Mutating a minibinder against the protein component of ribonuclease P

The target, the protein component of bacterial ribonuclease P: MRRQLRLRRRTDFDAVFQRGKLLSNRMLVLRSLPNQLPHNRYGFTTSKRLGNAVVRNRVRRRLREGIRSLQARPGWDVVVSARIAAAQADFHQLKTAVANLFARAGILAKDPDASGGEKLP

The starting binder, a 67-residue minibinder: QEEYSIDFLLRQLAQFIEALKEQGDEEAKEVAKAYKKVKKAKKKGKGTFDLKKLPDNELLLPLFYPV

Structure prediction before any mutation:
């Protein structure tokens, strides 16, 4: 499945919004829900208040890149929503903001063997 | 055309308000305004609400934009 790292179905998004745990910081909102799969799936949303399509696409790309640099535990459906402050953030600030929420949600691996020895698909 | 269940919307808005309050985030008051608007529609006997009548808010983005 070429899109195995992305939430694709409306019903999967709805489930995360209905039952997911919500956390936020100044730049981002995160919703997370266990999915009982051997991998994580990610959705990214941006408000029109964030900026035009160029700005919104840039923020989404940086968030995806920041997530790729993290060691996430498998089994989570995650939606990351950019708040207005994210439009003016540099990449390091966004990466730090994502890491903060992943840690608080219990998605980050605590120790080397907490990553389970499995890689994301 | 973007009509959603009022009970679903109230739950989403309440979850966001609680998370924002726990972090001292003043945007909780903006979301509370949206909550009151949806609750008024429920008191008028409506079962659905037009999402376009809510402010564009990151909590509600997937409900406004296709994924």
């Amino acid at each position: 499945m070429r899109r195995q790292l992305r939430l694709r179905r409306r019903t999967d998004f709805d489930a995360v919004f209905q039952r997911g745990k919500l956390l936020s910081n100044r730049m981002l909102v995160l919703r997370s829900l266990p999915n009982q799969l051997p991998h994580n799936r990610y959705g990214f949303t941006t408000s029109k208040r964030l900026g035009n399509a160029v700005v919104r696409n840039r923020v989404r790309r940086r968030l995806r890149e920041g997530i790729r640099s993290l060691q996430a535990r498998p089994g989570w459906d995650v939606v990351v929503s950019a708040r207005i402050a994210a439009a003016q953030a540099d990449f390091h600030q966004l990466k730090t903001a994502v890491a903060n929420l992943f840690a608080r949600a219990g998605i980050l691996a605590k120790d080397p063997d907490a990553s389970g020895g499995e890689k994301l698909p | 055309q973007e009509e959603y269940s009022i009970d679903f919307l109230l739950r989403q808005l309440a979850q966001f308000i609680e998370a924002l309050k726990e972090q001292g985030d003043e945007e909780a008051k903006e979301v509370a305004k949206a909550y009151k608007k949806v609750k008024k529609a429920k008191k008028k006997g409506k079962g659905t609400f037009d999402l376009k009548k809510l402010p564009d808010n990151e909590l509600l983005l997937p409900l406004f934009y296709p994924v």

The site combines the target's hydrophobic Phe17, Leu22 and Val29 with polar Ser24 and Ser47 and basic Arg31, Arg49 and Arg83. The binder meets it mainly with its first and third helices. All structures and effects on binding here are computed, not measured. Each candidate is compared with the reference, the best design so far, which at first is the starting binder.

The first candidate has tryptophan in place of Tyr4, which hydrogen-bonds to target Arg10, and tyrosine in place of Gln12, which lies against target Phe17 and hydrogen-bonds to its backbone. With both in place, predicted binding is about the same, and neither is kept. The candidate cannot be placed reliably, so its contacts offer no explanation.

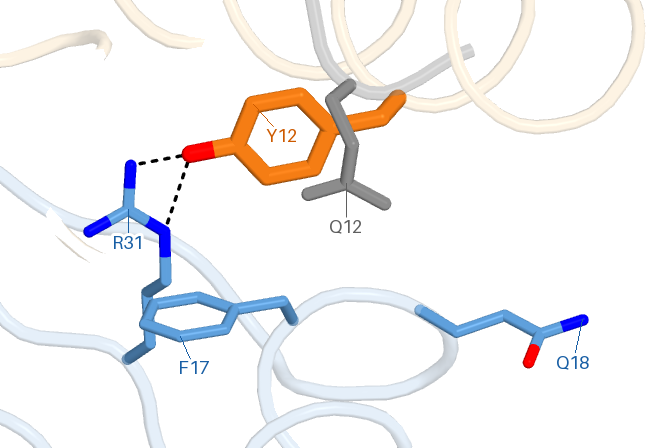
Tyrosine in place of Gln12 near target Phe17, Gln18 and Arg31, with the old side chain gray, the new one orange and target residues blue. Here and below, any dashes link polar atoms that lie close in one sampled model; the text counts only contacts that most of the models share.

Next, glutamate replaces Gln12, valine replaces Ala19, which grazes target Leu22 and Ser24, and leucine replaces Gln23, which hydrogen-bonds to target Ser24. These mutations are expected to weaken binding and are dropped. The pose is uncertain, but neither glutamate nor leucine can donate hydrogen bonds as glutamine does, which may contribute.

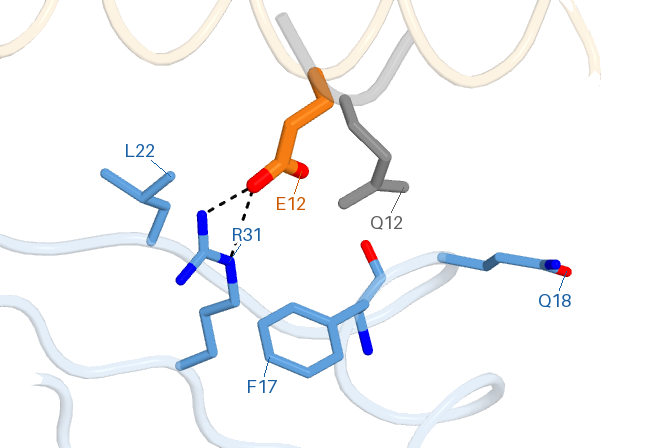
Glutamate in place of Gln12, with target Phe17, Gln18, Leu22 and Arg31.

Tyrosine then goes in place of Phe8, which rests on target Phe17 and Gln18. The modelled binder is likely looser than the reference, which stands. With no dependable pose, it is unclear why an added hydroxyl costs anything in this setting.

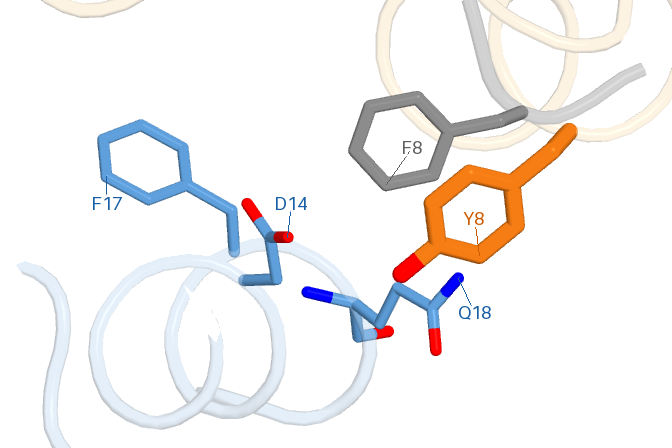
Tyrosine in place of Phe8, overlaid on the earlier pose, with target Asp14, Phe17 and Gln18.

Another candidate has valine in place of Ile17, which has no lasting target contact, and alanine in place of Leu61, which sits against target Ser47. Predicted affinity turns out about unchanged, so the reference stays. Ala61 only brushes the serine, while contacts appear elsewhere, including a salt bridge from binder Glu30 to target Arg49. The leucine's bulk seems dispensable, or its loss is offset.

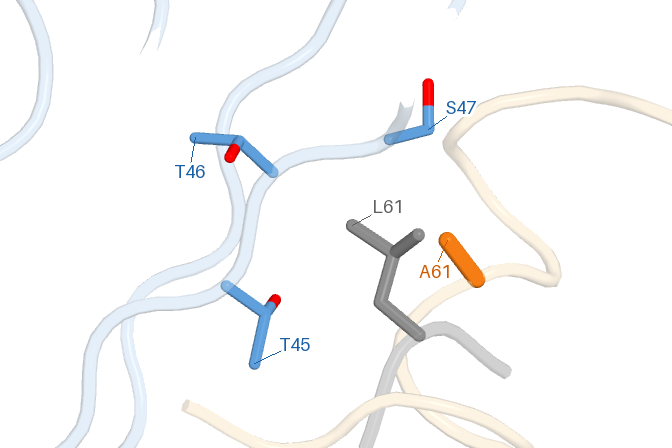
Alanine in place of Leu61, with target Thr45, Thr46 and Ser47.

Now asparagine replaces Leu59, whose backbone hydrogen-bonds to target Arg31, and isoleucine replaces Pro62, which lies on target Phe17 and Thr45. In this binder, the pair is computed to reduce binding and is set aside. No reliable pose emerges, and neither mutation can be singled out.

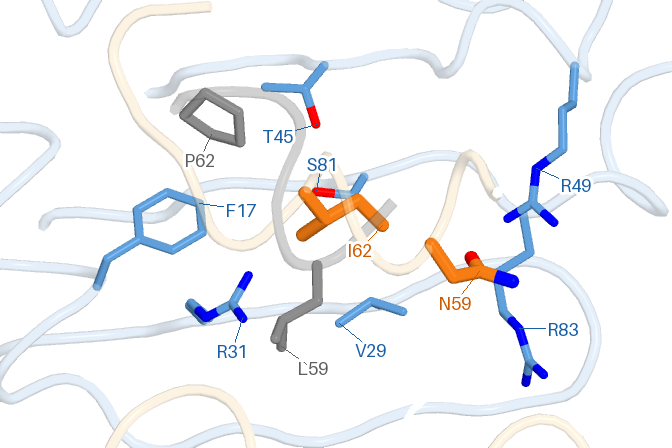
Isoleucine in place of Pro62 and asparagine in place of Leu59, overlaid on the earlier pose, with target residues including Phe17, Arg31 and Thr45.

Asparagine in place of Leu59 is next paired with asparagine in place of Gln12, the partner of target Phe17. In the model, this binder plausibly binds about as well as the reference, which is retained. Asn12 hydrogen-bonds to target Arg31, and Asn59 just reaches target Arg83. One polar contact may be standing in for another.

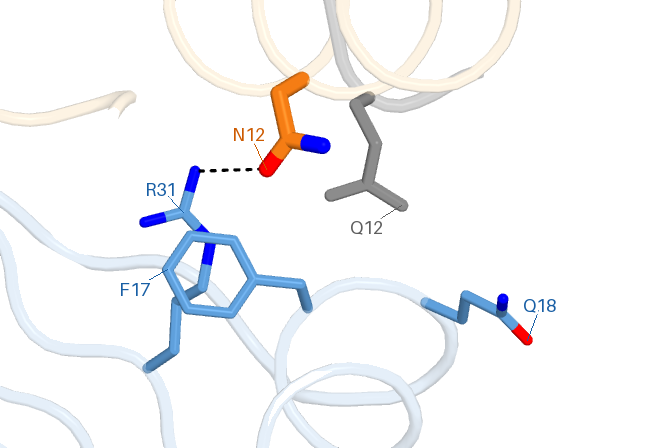
Asparagine in place of Gln12, with target Phe17, Gln18 and Arg31.

Asparagine again replaces Gln12, now with aspartate in place of Gln15, which skims target Phe17, Gly20 and Leu22, and glycine in place of the lightly engaged Ala19. The set is expected to weaken binding and is discarded. The pose is unresolved, but glycine and aspartate both favor helices poorly and could unsettle the binder's first helix.

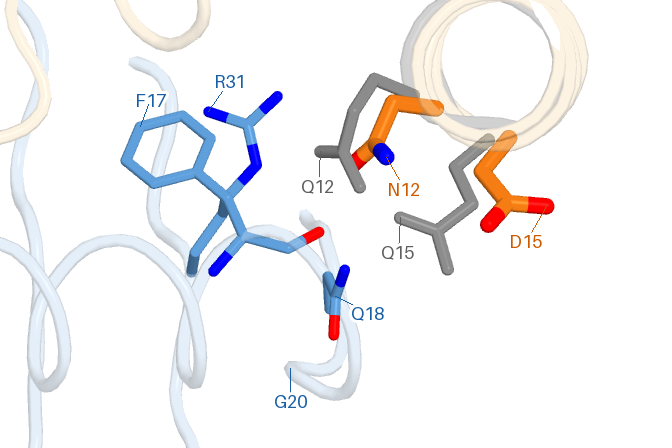
Asparagine in place of Gln12 and aspartate in place of Gln15, overlaid on the earlier pose, with target Phe17, Gln18, Gly20 and Arg31.

The next candidate has aspartate in place of Leu61, beside target Ser47, and glutamine in place of Val67, which grazes target Arg10 and Phe13. It is predicted to bind far more tightly and becomes the reference. The pose shifts: Asp61 hydrogen-bonds to target Ser47 and forms a salt bridge with target Arg49, while binder Ala19 settles on target Leu23. Gln67 makes no lasting contact. An acid suits this polar, positive patch and is the likelier cause, although the mutations are not tested separately.

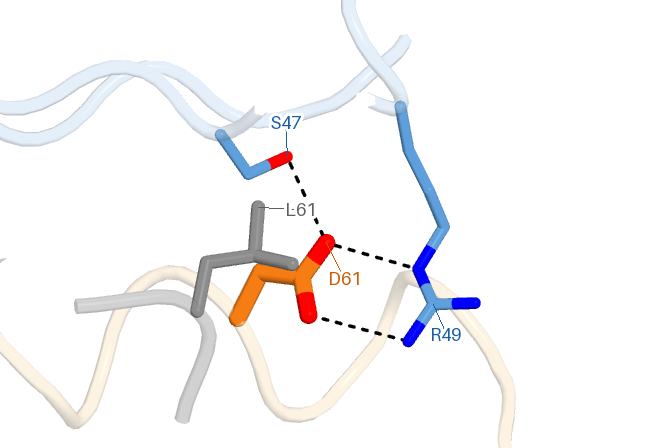
Aspartate in place of Leu61, with the designs superimposed, beside target Ser47 and Arg49.

Alanine then replaces Pro62, which in this pose nestles against target Val29 and Arg83 and makes a backbone hydrogen bond to target Arg31. Computed affinity turns out far lower, so proline stays. Ala62 offers only a backbone hydrogen bond to target Thr45, and binder Asp61 loses its bond to target Ser47. Alanine is probably too small to cover this surface.

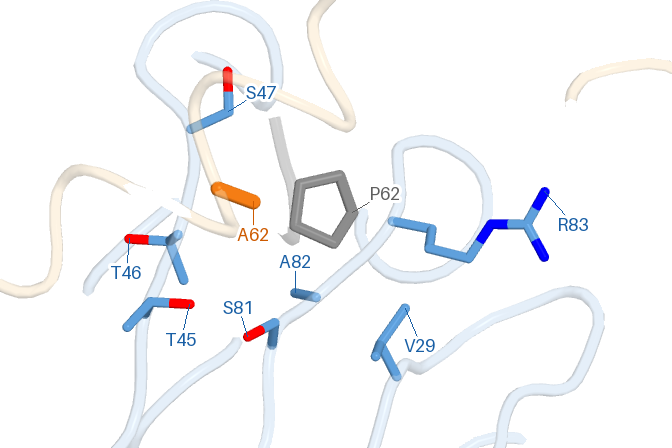
Alanine in place of Pro62, with target residues including Val29, Thr45 and Arg83.

Methionine goes in place of Phe16, which now leans on target Val29. In this binder, the mutation greatly boosts predicted binding and is carried forward. Met16 reaches both Leu22 and Val29 on the target. Binder Glu58 leaves target Arg49 for a salt bridge with Arg83 and a hydrogen bond to the Ile84 backbone, while binder Glu27 loses its bridge to Arg83. A flexible hydrophobic chain may fit here better than a rigid ring, letting the binder reseat.

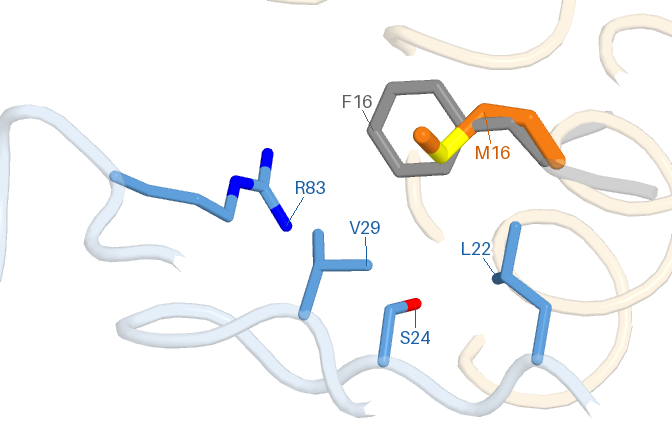
Methionine in place of Phe16, with target Leu22, Ser24, Val29 and Arg83.

The following candidate has serine in place of Glu2, tyrosine in place of Phe8 and isoleucine in place of Pro62. Phe8 touches target Gln18, while the other two have no persistent contact in the current reference. With these in place, the modelled binder plausibly binds better, and all three are kept. The pose shifts again. Ile62 covers target Val29 and Arg83, and binder Gln67 pairs backbone to backbone with target Thr46, though binder Phe64 loses its hold on target Val29 and Arg31. Tyr8 stays on Gln18, and Ser2 remains unengaged. The isoleucine's packing is a reasonable but unisolated explanation. Both Tyr8 and Ile62 appeared in earlier losing candidates, so context evidently matters.

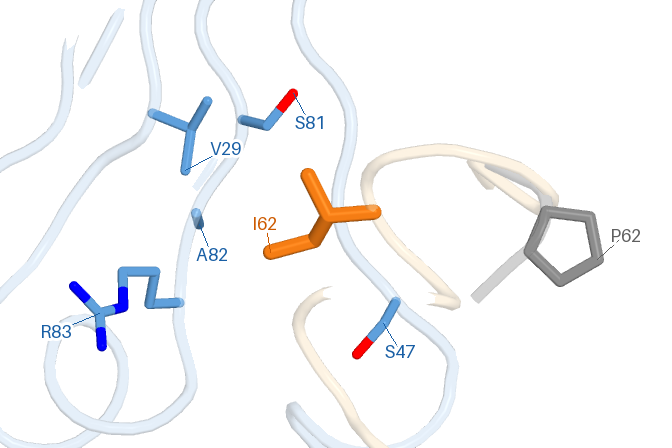
Isoleucine in place of Pro62, with the designs superimposed, near target residues including Val29 and Arg83.

Leucine next replaces Arg11, which hydrogen-bonds to the backbone of target Gln18, and glutamine replaces Leu59, which now rests on target Arg83. The pair is expected to weaken binding greatly and is dropped. Leu11 touches Gln18 without the hydrogen bond, Gln59 scarcely meets Arg83, and binder Gln67 loses its pairing with target Thr46. Either mutation could be responsible, though polar asparagine at position 59 was tolerated in one earlier combination.

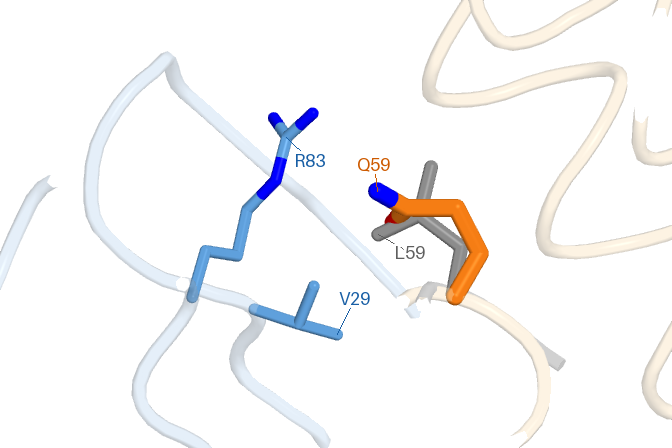
Glutamine in place of Leu59, with target Val29 and Arg83.

Glutamate goes in place of Leu20, which lies at the fringe of target Ser24 and Arg83. The predicted complex is likely looser, so leucine stays. Yet Glu20 hydrogen-bonds to the serine and forms a salt bridge with the arginine. These contacts do not explain the result; perhaps partly burying a charge costs more than they return.

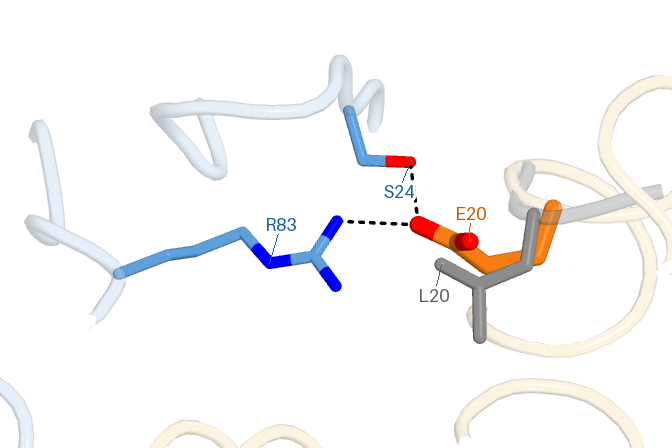
Glutamate in place of Leu20, with target Ser24 and Arg83.

Another candidate has isoleucine in place of Glu22, which grazes target Arg104, asparagine in place of Asp61, the partner of target Arg49, and alanine in place of Ile62, which covers target Val29 and Arg83. Predicted affinity turns out far lower, and the reference stands. No trustworthy pose is found. Losing the charge at 61 and the bulk at 62 would fit earlier results, but the blame cannot be divided.

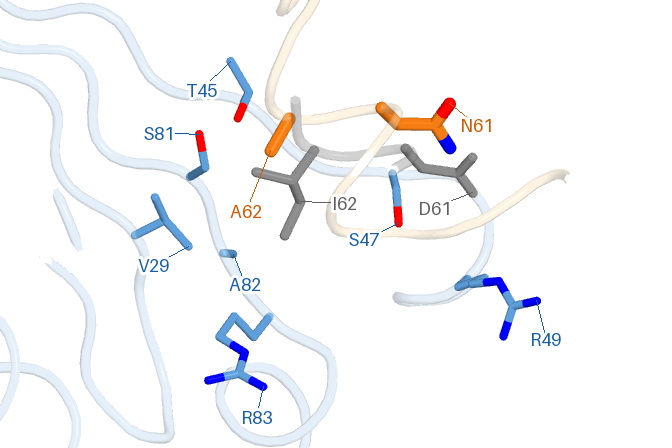
Alanine in place of Ile62 and asparagine in place of Asp61, with target residues including Val29, Arg49 and Arg83.

Asparagine then replaces Asp56, and lysines replace Glu58 and Asp61. Both aspartates form salt bridges with target Arg49, while the glutamate engages target Arg83 and Ile84. In this binder, the set sharply reduces computed binding and is not kept. The pose is uncertain, but removing acids and setting lysines near arginines probably turns attraction into repulsion.

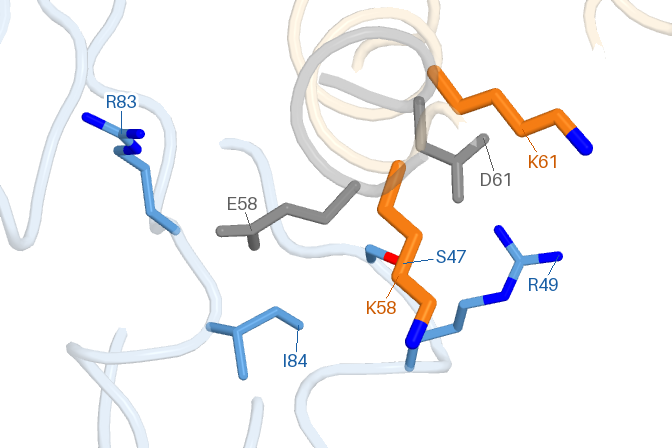
Lysines in place of Glu58 and Asp61, with target Ser47, Arg49, Arg83 and Ile84.

Next come phenylalanine in place of Met16, which spans target Leu22 and Val29, and glutamine in place of Ile62, on target Val29 and Arg83. With these in place, the binder is predicted to bind far worse, leaving the reference unchanged. Phe16 touches the same residues as methionine. Gln62 hydrogen-bonds to the backbone of target Ala82 but leaves Val29, and binder Glu58 loses its bond to target Ile84. Both mutations may contribute, since methionine already outdid phenylalanine on its own and glutamine is a poor match for valine.

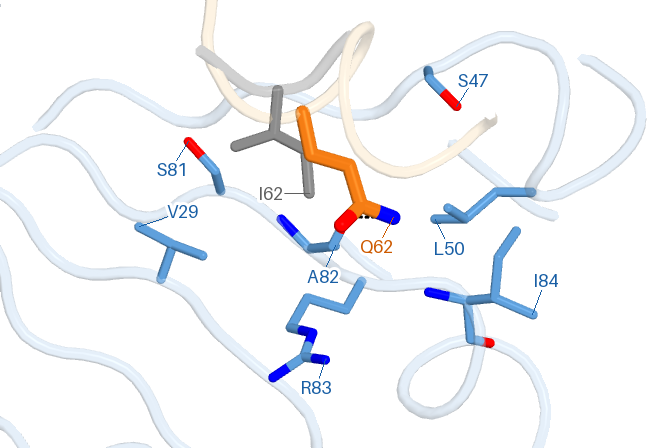
Glutamine in place of Ile62, with target residues including Val29, Ala82 and Arg83.

Phenylalanine goes in place of Leu20, still only lightly touching target Ser24 and Arg83. It is expected to weaken binding greatly and is dropped. Phe20 presses on target Ser24, Val29 and Arg83, but binder Met16 comes off target Leu22 and Val29, and binder Ile62 off Arg83. The ring appears to crowd out its neighbors.

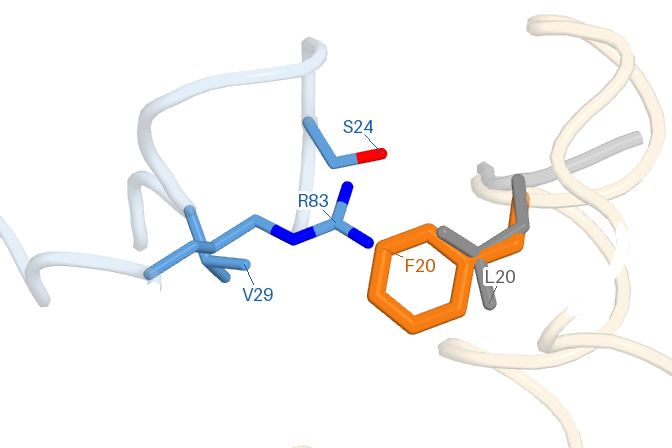
Phenylalanine in place of Leu20, with target Ser24, Val29 and Arg83.

The best design overall carries Ser2, Tyr8, Met16, Asp61, Ile62 and Gln67. It has a confidently modelled interface and is predicted to bind far better than the start.

Its sequence: QSEYSIDYLLRQLAQMIEALKEQGDEEAKEVAKAYKKVKKAKKKGKGTFDLKKLPDNELLDILFYPQ

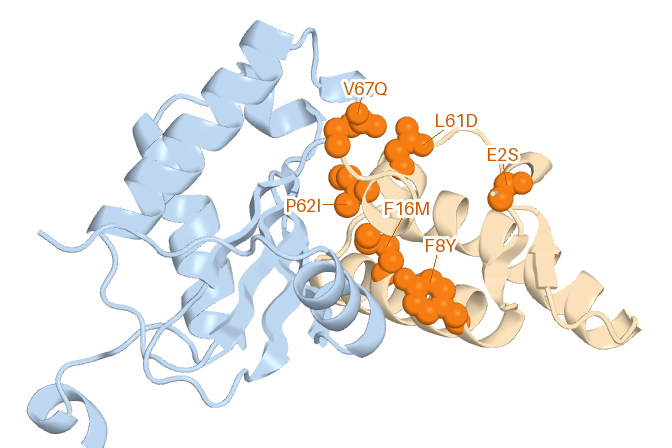
The final complex, with the target pale blue, the binder pale orange and side chains that differ from the start as orange spheres.

For this target, the predictions favor a fitted hydrophobic center bordered by acids. At the center, binder position 16 prefers methionine to phenylalanine over target Leu22 and Val29, and position 62 suits a substantial nonpolar side chain, here isoleucine, against target Val29 and Arg83. Binder Leu59 adds packing on Arg83. Around them, binder Asp56 and Asp61 pair with target Arg49, and binder Asp25 and Glu58 with target Arg83.

The favored design also uses Arg11, Gln12 and Gln15 as hydrogen-bond donors to the target backbone at Gln18, Phe17 and Gly20, while its Pro66 and Gln67 lie along target Thr45 to Lys48. Support for these individual positions is less direct.

The predictions argue against neutralizing or reversing the acids on the binder's third helix, against alanine and probably glutamine at 62, and against replacing Leu20 with an acid or an aromatic ring. A new contact is no guarantee of better predicted binding, especially when it displaces others.